Antibody Fv variants against a Rhodobacterales DUF1330 protein

The target is a DUF1330 domain-containing protein from Rhodobacterales: MSDTNPVYMIVMLEIDDMPTFFEDYANPLQAIHARHGVEVLAATPAPTVLEGDYTKSFTVLLKFASAEVHAEWWADPDYQPLRKRRHELTNTDTSLAMVVPTFTP

The starting Fv, numbered sequentially along each chain, is: VH: QITLKESGPTLVKPTQTLTLTCTVSGFSLTNANVHWIRQPPGKALEWLGVILRSGITKYNAAFMSRLTITKDNSKNQVVLTMNNMDPVDTATYYCARTGFFKSWIDYWGQGTLVTVSS VL: DIQMTQSPSSLSASVGDRVTITCKASQDILYLLAWYQQKPGKAPKLLIYDASKLQTGVPDRFSGSGYGTDFTFTISSLQPEDIATYFCQQSKAYPRTFGQGTKLEIK

Co-folded model of the target and the binder:
Amino acid sequence: MSDTNPVYMIVMLEIDDMPTFFEDYANPLQAIHARHGVEVLAATPAPTVLEGDYTKSFTVLLKFASAEVHAEWWADPDYQPLRKRRHELTNTDTSLAMVVPTFTP
Amino acid sequence: QITLKESGPTLVKPTQTLTLTCTVSGFSLTNANVHWIRQPPGKALEWLGVILRSGITKYNAAFMSRLTITKDNSKNQVVLTMNNMDPVDTATYYCARTGFFKSWIDYWGQGTLVTVSS
Amino acid sequence: DIQMTQSPSSLSASVGDRVTITCKASQDILYLLAWYQQKPGKAPKLLIYDASKLQTGVPDRFSGSGYGTDFTFTISSLQPEDIATYFCQQSKAYPRTFGQGTKLEIK
């Protein structure tokens, strides 16, 4: 039996222009998510900040069935132009995107 | 002080091309987005389009066939070109900005009235 | 396009009155709504952004609330200098769209 643990992608974006970001990136990205079975667990412009200074304009939590599924999604040829457009529409100095493993105590 | 100022002709004839220049001061066009918005006399404001700090443009579909927005960051200028003007295009034309990574317009130019008539 | 329906279209009130103006969006716009004041012959001035946040330098008698489709703008105690047209603007989608405005007059 293959031991595949989910991985999660945490994304915190400082977005240049919200309407353009949705039209050119977030909306067309949904088809690529569907192709790879990506779960959008959270996506909000308005997280509740309990502590600290958090001023990012969009916060996303994604679940991938495995690190291999994330790698396939990341390398999808249809994602590459969307990733480039996201870089044009976000502050890459202050935005964060990271993949974290399932916690294994 | 952040300012935007529209300049260009105040009278054009039907079918002519309108060119308006928005000259900005107190900020860099690499740090803000500039919108063009018009207000026909006695009517609601109409959004025409935007040029982003990155150079990406978006246009209102109702106008996009005859509308071009360009900019020159070094000259602090944003230019609206609108072809085939008609009397219904008579309006006050504004340029306005959205600040660094903000969604709302925070500063408007004073506006310039453009009359389209024979 | 997202339609912004503003009401009332005109309003007459006395100094010291509480004034309420509403905007309704035809689609969910989250909190992406701003309120502007425009005096005759002048550029619009931002009062409220993100539905409820007061712009720097704007008196605290101005306030806004709402999320989704229904939004309210309030002047808690009307002053003579508040004579103007007020309008909302959504920034959720292009084309950006505006309420038709509310002309506020003093009795």

All structures and binding effects here are model predictions, and experiments could show something different.

Design 1 makes the substitution L:Y31->N in CDR-L1, and predicted binding is much stronger. (H: and L: mark the binder's heavy and light chains; target residues have no prefix.) The tyrosine lies against the target loop residues P45 and A46 and hydrogen-bonds to the P45 backbone. Asparagine keeps only the packing against P45, while H:S103 gains contact with M18. Since the smaller residue does better with less contact, the ring may have hindered the Fv's fit elsewhere. This becomes the parent sequence, on which further substitutions are made.

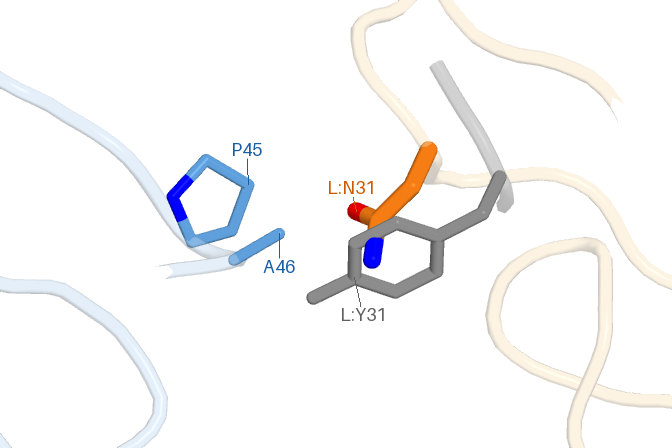
L:Y31->N beside target P45 and A46, with the old side chain in gray, the new one in orange and target residues in blue. Only one of the repeated predictions is pictured each time, with dashes for its possible hydrogen bonds; the text follows the consensus of the predictions, so the two can differ.

Design 2, H:I56->N in CDR-H2, makes predicted binding much weaker. Isoleucine rests against R85 on a target helix, whereas asparagine hardly reaches it. An arginine's aliphatic stretch makes a good surface for a hydrophobic neighbour, and in this background the asparagine seems to give up that packing without getting anything in return.

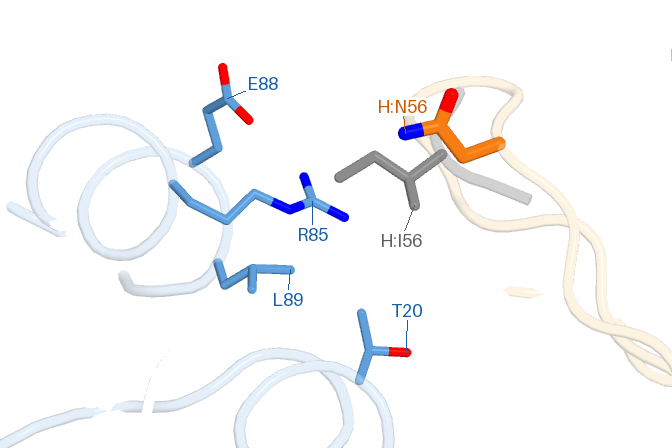
H:I56->N with target T20, R85, E88 and L89.

With L:R96->G in CDR-L3, design 3 has weaker predicted binding. The arginine forms a salt bridge with D17, and glycine makes no lasting contact. Although L:L30 picks up F22, the heavy chain loses the H:N33 hydrogen bond to D16 and the packing of H:L52 on T20 and H:I56 on R85. The charge pair probably helps position both chains over this acidic loop.

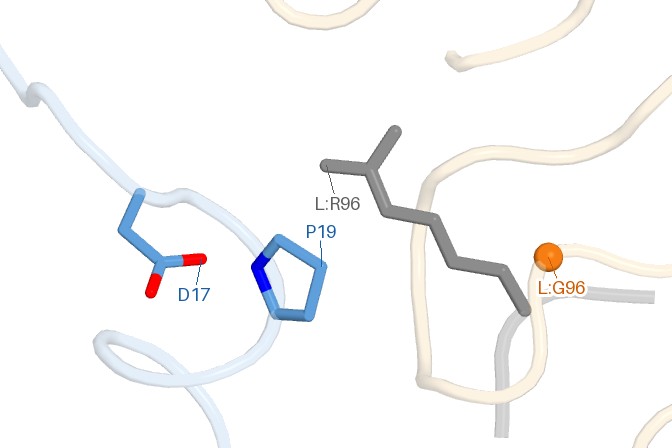
L:R96->G with target D17 and P19.

Design 4 carries L:A93->G, also in CDR-L3, and predicted binding weakens. Both residues only graze P19, so the contacts do not explain the result. One possibility is that glycine's extra backbone freedom loosens the loop.

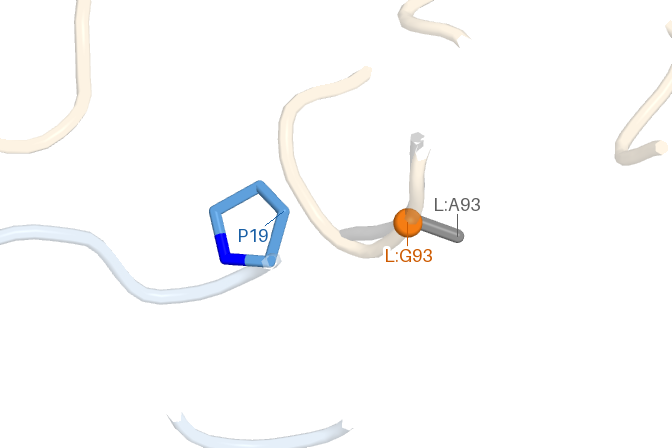
L:A93->G next to target P19.

In design 5, H:F101->L in CDR-H3 leaves predicted binding about the same. Phenylalanine spans two target loop segments, touching E14, I15 and D16 on one and T90 and N91 on the other. Leucine lets go of I15 and T90, keeps the rest, and hydrogen-bonds to D16 through its backbone. A smaller hydrophobic side chain appears adequate, perhaps helped by that bond. The parent sequence keeps phenylalanine.

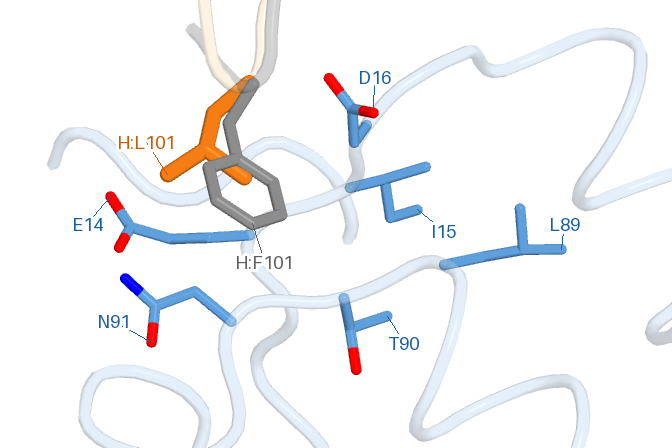
H:F101->L among target E14, I15, D16, L89, T90 and N91.

Design 6 introduces H:S103->Y in CDR-H3, giving weaker predicted binding. Serine sits against M18 and hydrogen-bonds to its backbone. Tyrosine still touches M18 but loses the bond, and H:I56 leaves R85 as L:L32 meets P45. Both side chains have a hydroxyl, but tyrosine likely holds it too far out to serve the same backbone partner.

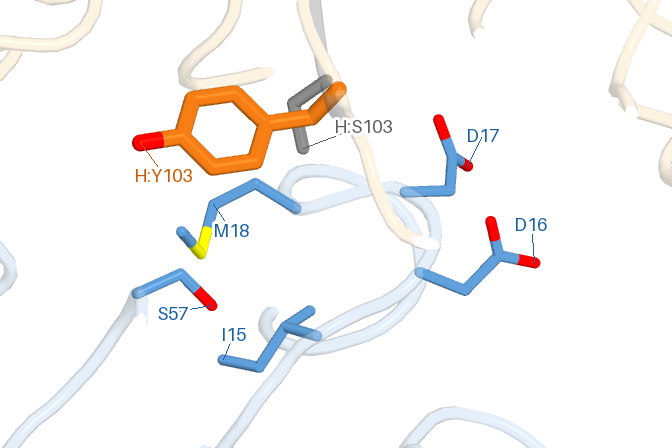
H:S103->Y with target I15, D16, D17, M18 and S57.

Design 7 is H:L52->T in CDR-H2, and its predicted binding is weaker. Leucine covers D17 and T20, while the shorter, more polar threonine only brushes D17. Also gone are the packing of H:I56 on R85 and H:K58 on T20, and the H:S103 bond to M18, though L:L30 gains F22. Leucine's reach may therefore support the contacts around it as well as its own.

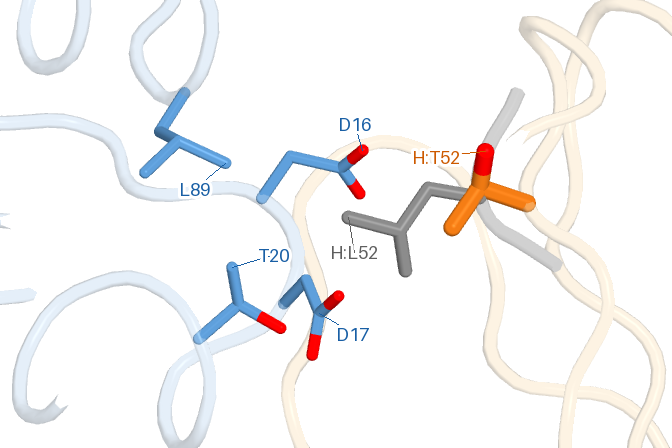
H:L52->T with target D16, D17, T20 and L89.

For design 8, H:K58->N in CDR-H2, predicted binding is far weaker. Lysine lies along T20 and forms salt bridges with E23 and D24 on the target helix. Asparagine retains only a faint touch on T20. Packing by H:L52 on T20, H:R53 on D16 and H:I56 on R85 also disappears, while L:Y67 reaches A46. The lysine does sit near the positive R85, but its salt bridges seem to outweigh any repulsion comfortably.

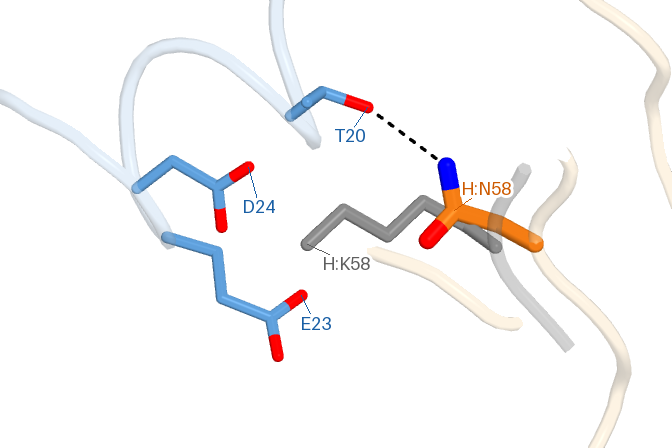
H:K58->N facing target T20, E23 and D24.

Design 9 substitutes H:F100->L in CDR-H3, with essentially unchanged predicted binding. Phenylalanine skims N91 and leucine skims D16, so neither is much engaged. Elsewhere, L:L30 gains F22 and H:I56 loses R85, with no clear net effect. The substitution is not carried forward.

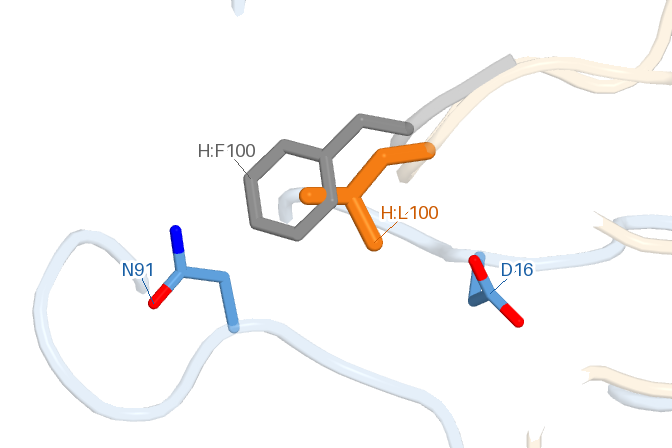
H:F100->L near target D16 and N91.

Design 10 makes L:Y94->N in CDR-L3, and predicted binding strengthens. Tyrosine hydrogen-bonds to D17 and lies across D17, P19 and T20. Asparagine keeps just the P19 contact, and L:R96 now also settles against P19. Removing the ring may give that arginine room to fit more closely at the start of the helix. This design becomes the parent sequence, with asparagine at both L:31 and L:94.

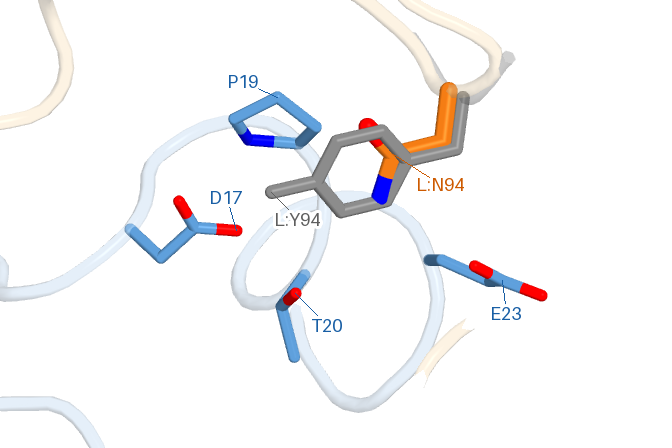
L:Y94->N with target D17, P19, T20 and E23.

H:F100->Y, in design 11, makes no real difference to predicted binding. Either ring has only marginal contact with N91, and the added hydroxyl apparently finds no partner on the target. The parent sequence stays as it is.

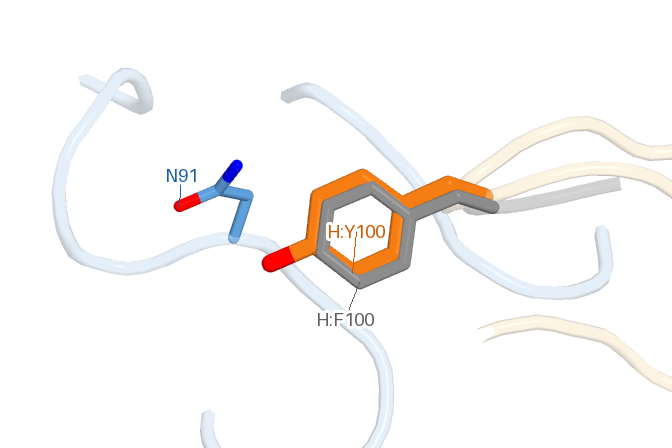
H:F100->Y beside target N91.

Design 12 has H:I56->Y, and predicted binding is level with the parent sequence. Tyrosine leans on R85 as isoleucine does, suggesting that an aromatic face can do the same job. H:L52 loses T20, while H:K58 is no longer close to the like charge of R85, and these shifts may offset each other. Isoleucine is retained.

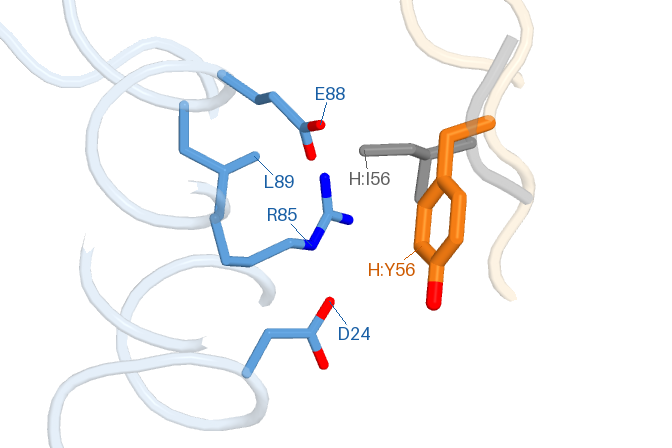
H:I56->Y with target D24, R85, E88 and L89.

With L:K92->Y in CDR-L3, design 13 shows similar predicted binding. Both side chains rest against F22 on the target helix. Lysine's methylene groups and tyrosine's ring each offer nonpolar surface, which probably matters more here than charge. The lysine stays.

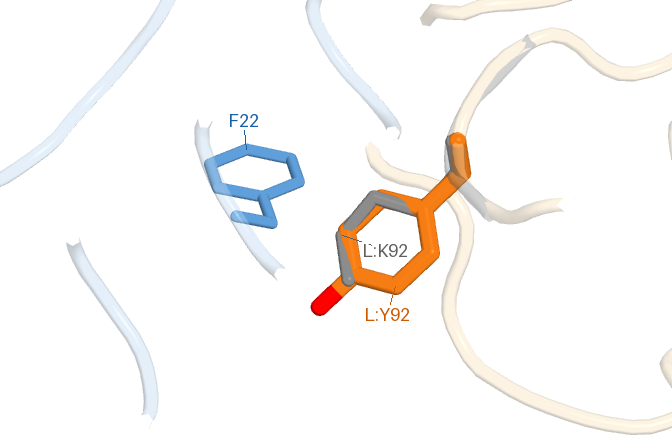
L:K92->Y beside target F22.

Design 14 puts L:S91->R into CDR-L3, and predicted binding is much weaker. Serine makes only glancing contact with M18 and P19. The arginine variant cannot be placed reliably on the target, so it has no contacts to interpret. A long, charged side chain may be hard to accommodate beside these nonpolar residues, but that is conjecture.

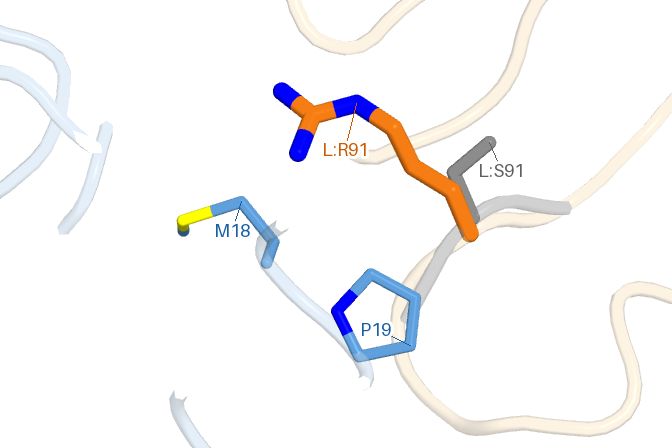
L:S91->R, laid onto the pose of the parent sequence, with target M18 and P19.

Design 15 is the reversal L:N31->Y, which weakens predicted binding. Tyrosine regains its hydrogen bond to the P45 backbone and its contact with A46, but H:N33 in CDR-H1 loses its hydrogen bond to D16. As in design 1, the ring's extra local contacts seem to come at the heavy chain's expense. Asparagine remains in the parent sequence.

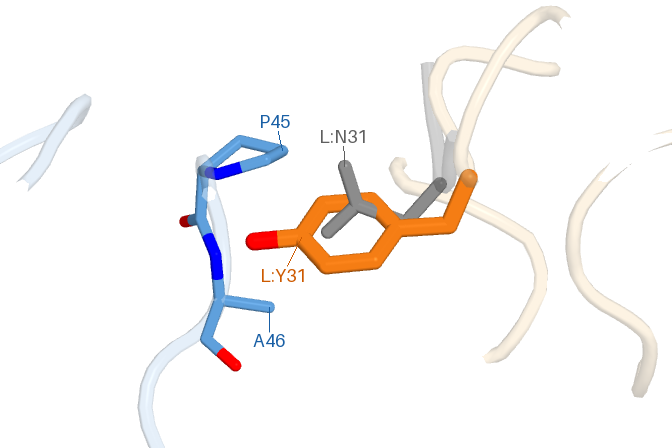
L:N31->Y beside target P45 and A46.

Design 16 repeats H:I56->N on the current parent sequence, and predicted binding is about unchanged. This time asparagine replaces the packing against R85 with a hydrogen bond to it, although H:L52 loses T20. The only sequence difference from design 2 is L:Y94->N, so a light-chain substitution has altered what the heavy chain tolerates, perhaps by shifting the pose enough for that bond to form. Isoleucine is kept.

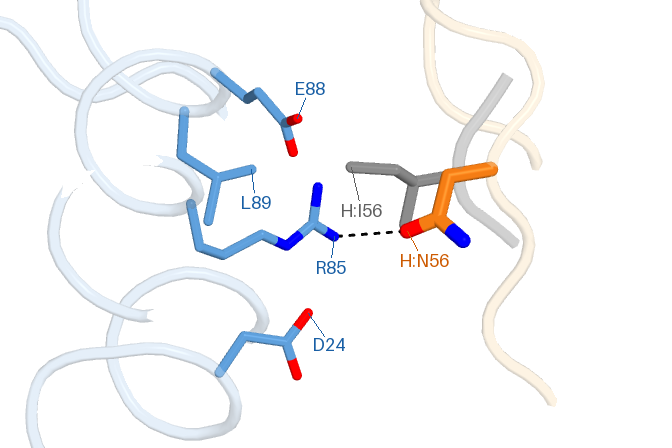
H:I56->N with target D24, R85, E88 and L89.

In design 17, L:S91->Y gives stronger predicted binding. Tyrosine, like serine, only brushes M18 and P19, so target contacts do not account for the gain. A neutral ring might fill space within the Fv and steady its loops in a way that the charged, flexible arginine cannot. This becomes the parent sequence.

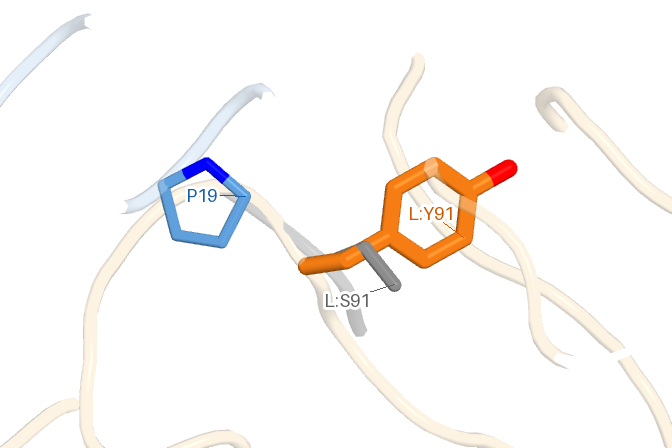
L:S91->Y near target P19.

Design 18 makes H:F100->S, and predicted binding holds steady. A faint contact with N91 gives way to a faint one with D16, and the backbone of neighbouring H:F101 gains a hydrogen bond to D16. With leucine, tyrosine and serine all tolerated, this side chain appears to contribute little. The substitution is not adopted.

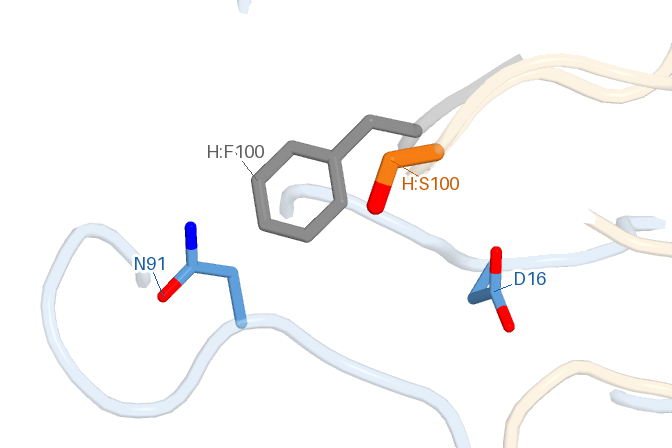
H:F100->S near target D16 and N91.

The best overall is design 17, which carries L:Y31->N/L:S91->Y/L:Y94->N. It has much stronger predicted binding than the start and a confidently modelled interface. Its sequence is: VH: QITLKESGPTLVKPTQTLTLTCTVSGFSLTNANVHWIRQPPGKALEWLGVILRSGITKYNAAFMSRLTITKDNSKNQVVLTMNNMDPVDTATYYCARTGFFKSWIDYWGQGTLVTVSS VL: DIQMTQSPSSLSASVGDRVTITCKASQDILNLLAWYQQKPGKAPKLLIYDASKLQTGVPDRFSGSGYGTDFTFTISSLQPEDIATYFCQQYKANPRTFGQGTKLEIK

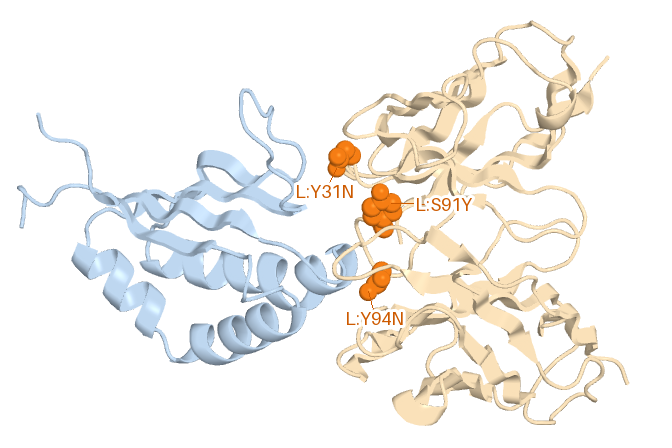
The whole final complex, with the target in pale blue, the binder in pale orange and the side chains that differ from the start as orange spheres.

Against this target, the predictions favor positive side chains matched to the acidic stretch from D16 to D24. H:K58 pairs with E23 and D24, and L:R96 with D17, and replacing either weakens predicted binding, severely so for the lysine. H:R53 forms a salt bridge with D16 and H:N33 hydrogen-bonds to it, though neither position is varied here. Around these charges, the predictions prefer leucine's hydrophobic reach at H:52 and a small serine at H:103 that can bond to the M18 backbone.

On the light chain, they favor asparagine over tyrosine at L:31, beside P45, and at L:94, where the asparagine in the best design touches P19 and hydrogen-bonds to T20 and E23. Smaller is not always preferred, since tyrosine does better than serine at L:91.

Other positions allow some choice. Phenylalanine or leucine serves at H:101, lysine or tyrosine can cover F22 from L:92, and H:100 accepts everything tried. H:56 does well with isoleucine or tyrosine against R85, but with asparagine only in the background where it hydrogen-bonds to that residue. The predictions argue against removing the salt bridges, shortening H:52 to threonine, putting a bulky ring at H:103, L:31 or L:94, and introducing glycine at L:93 or arginine at L:91.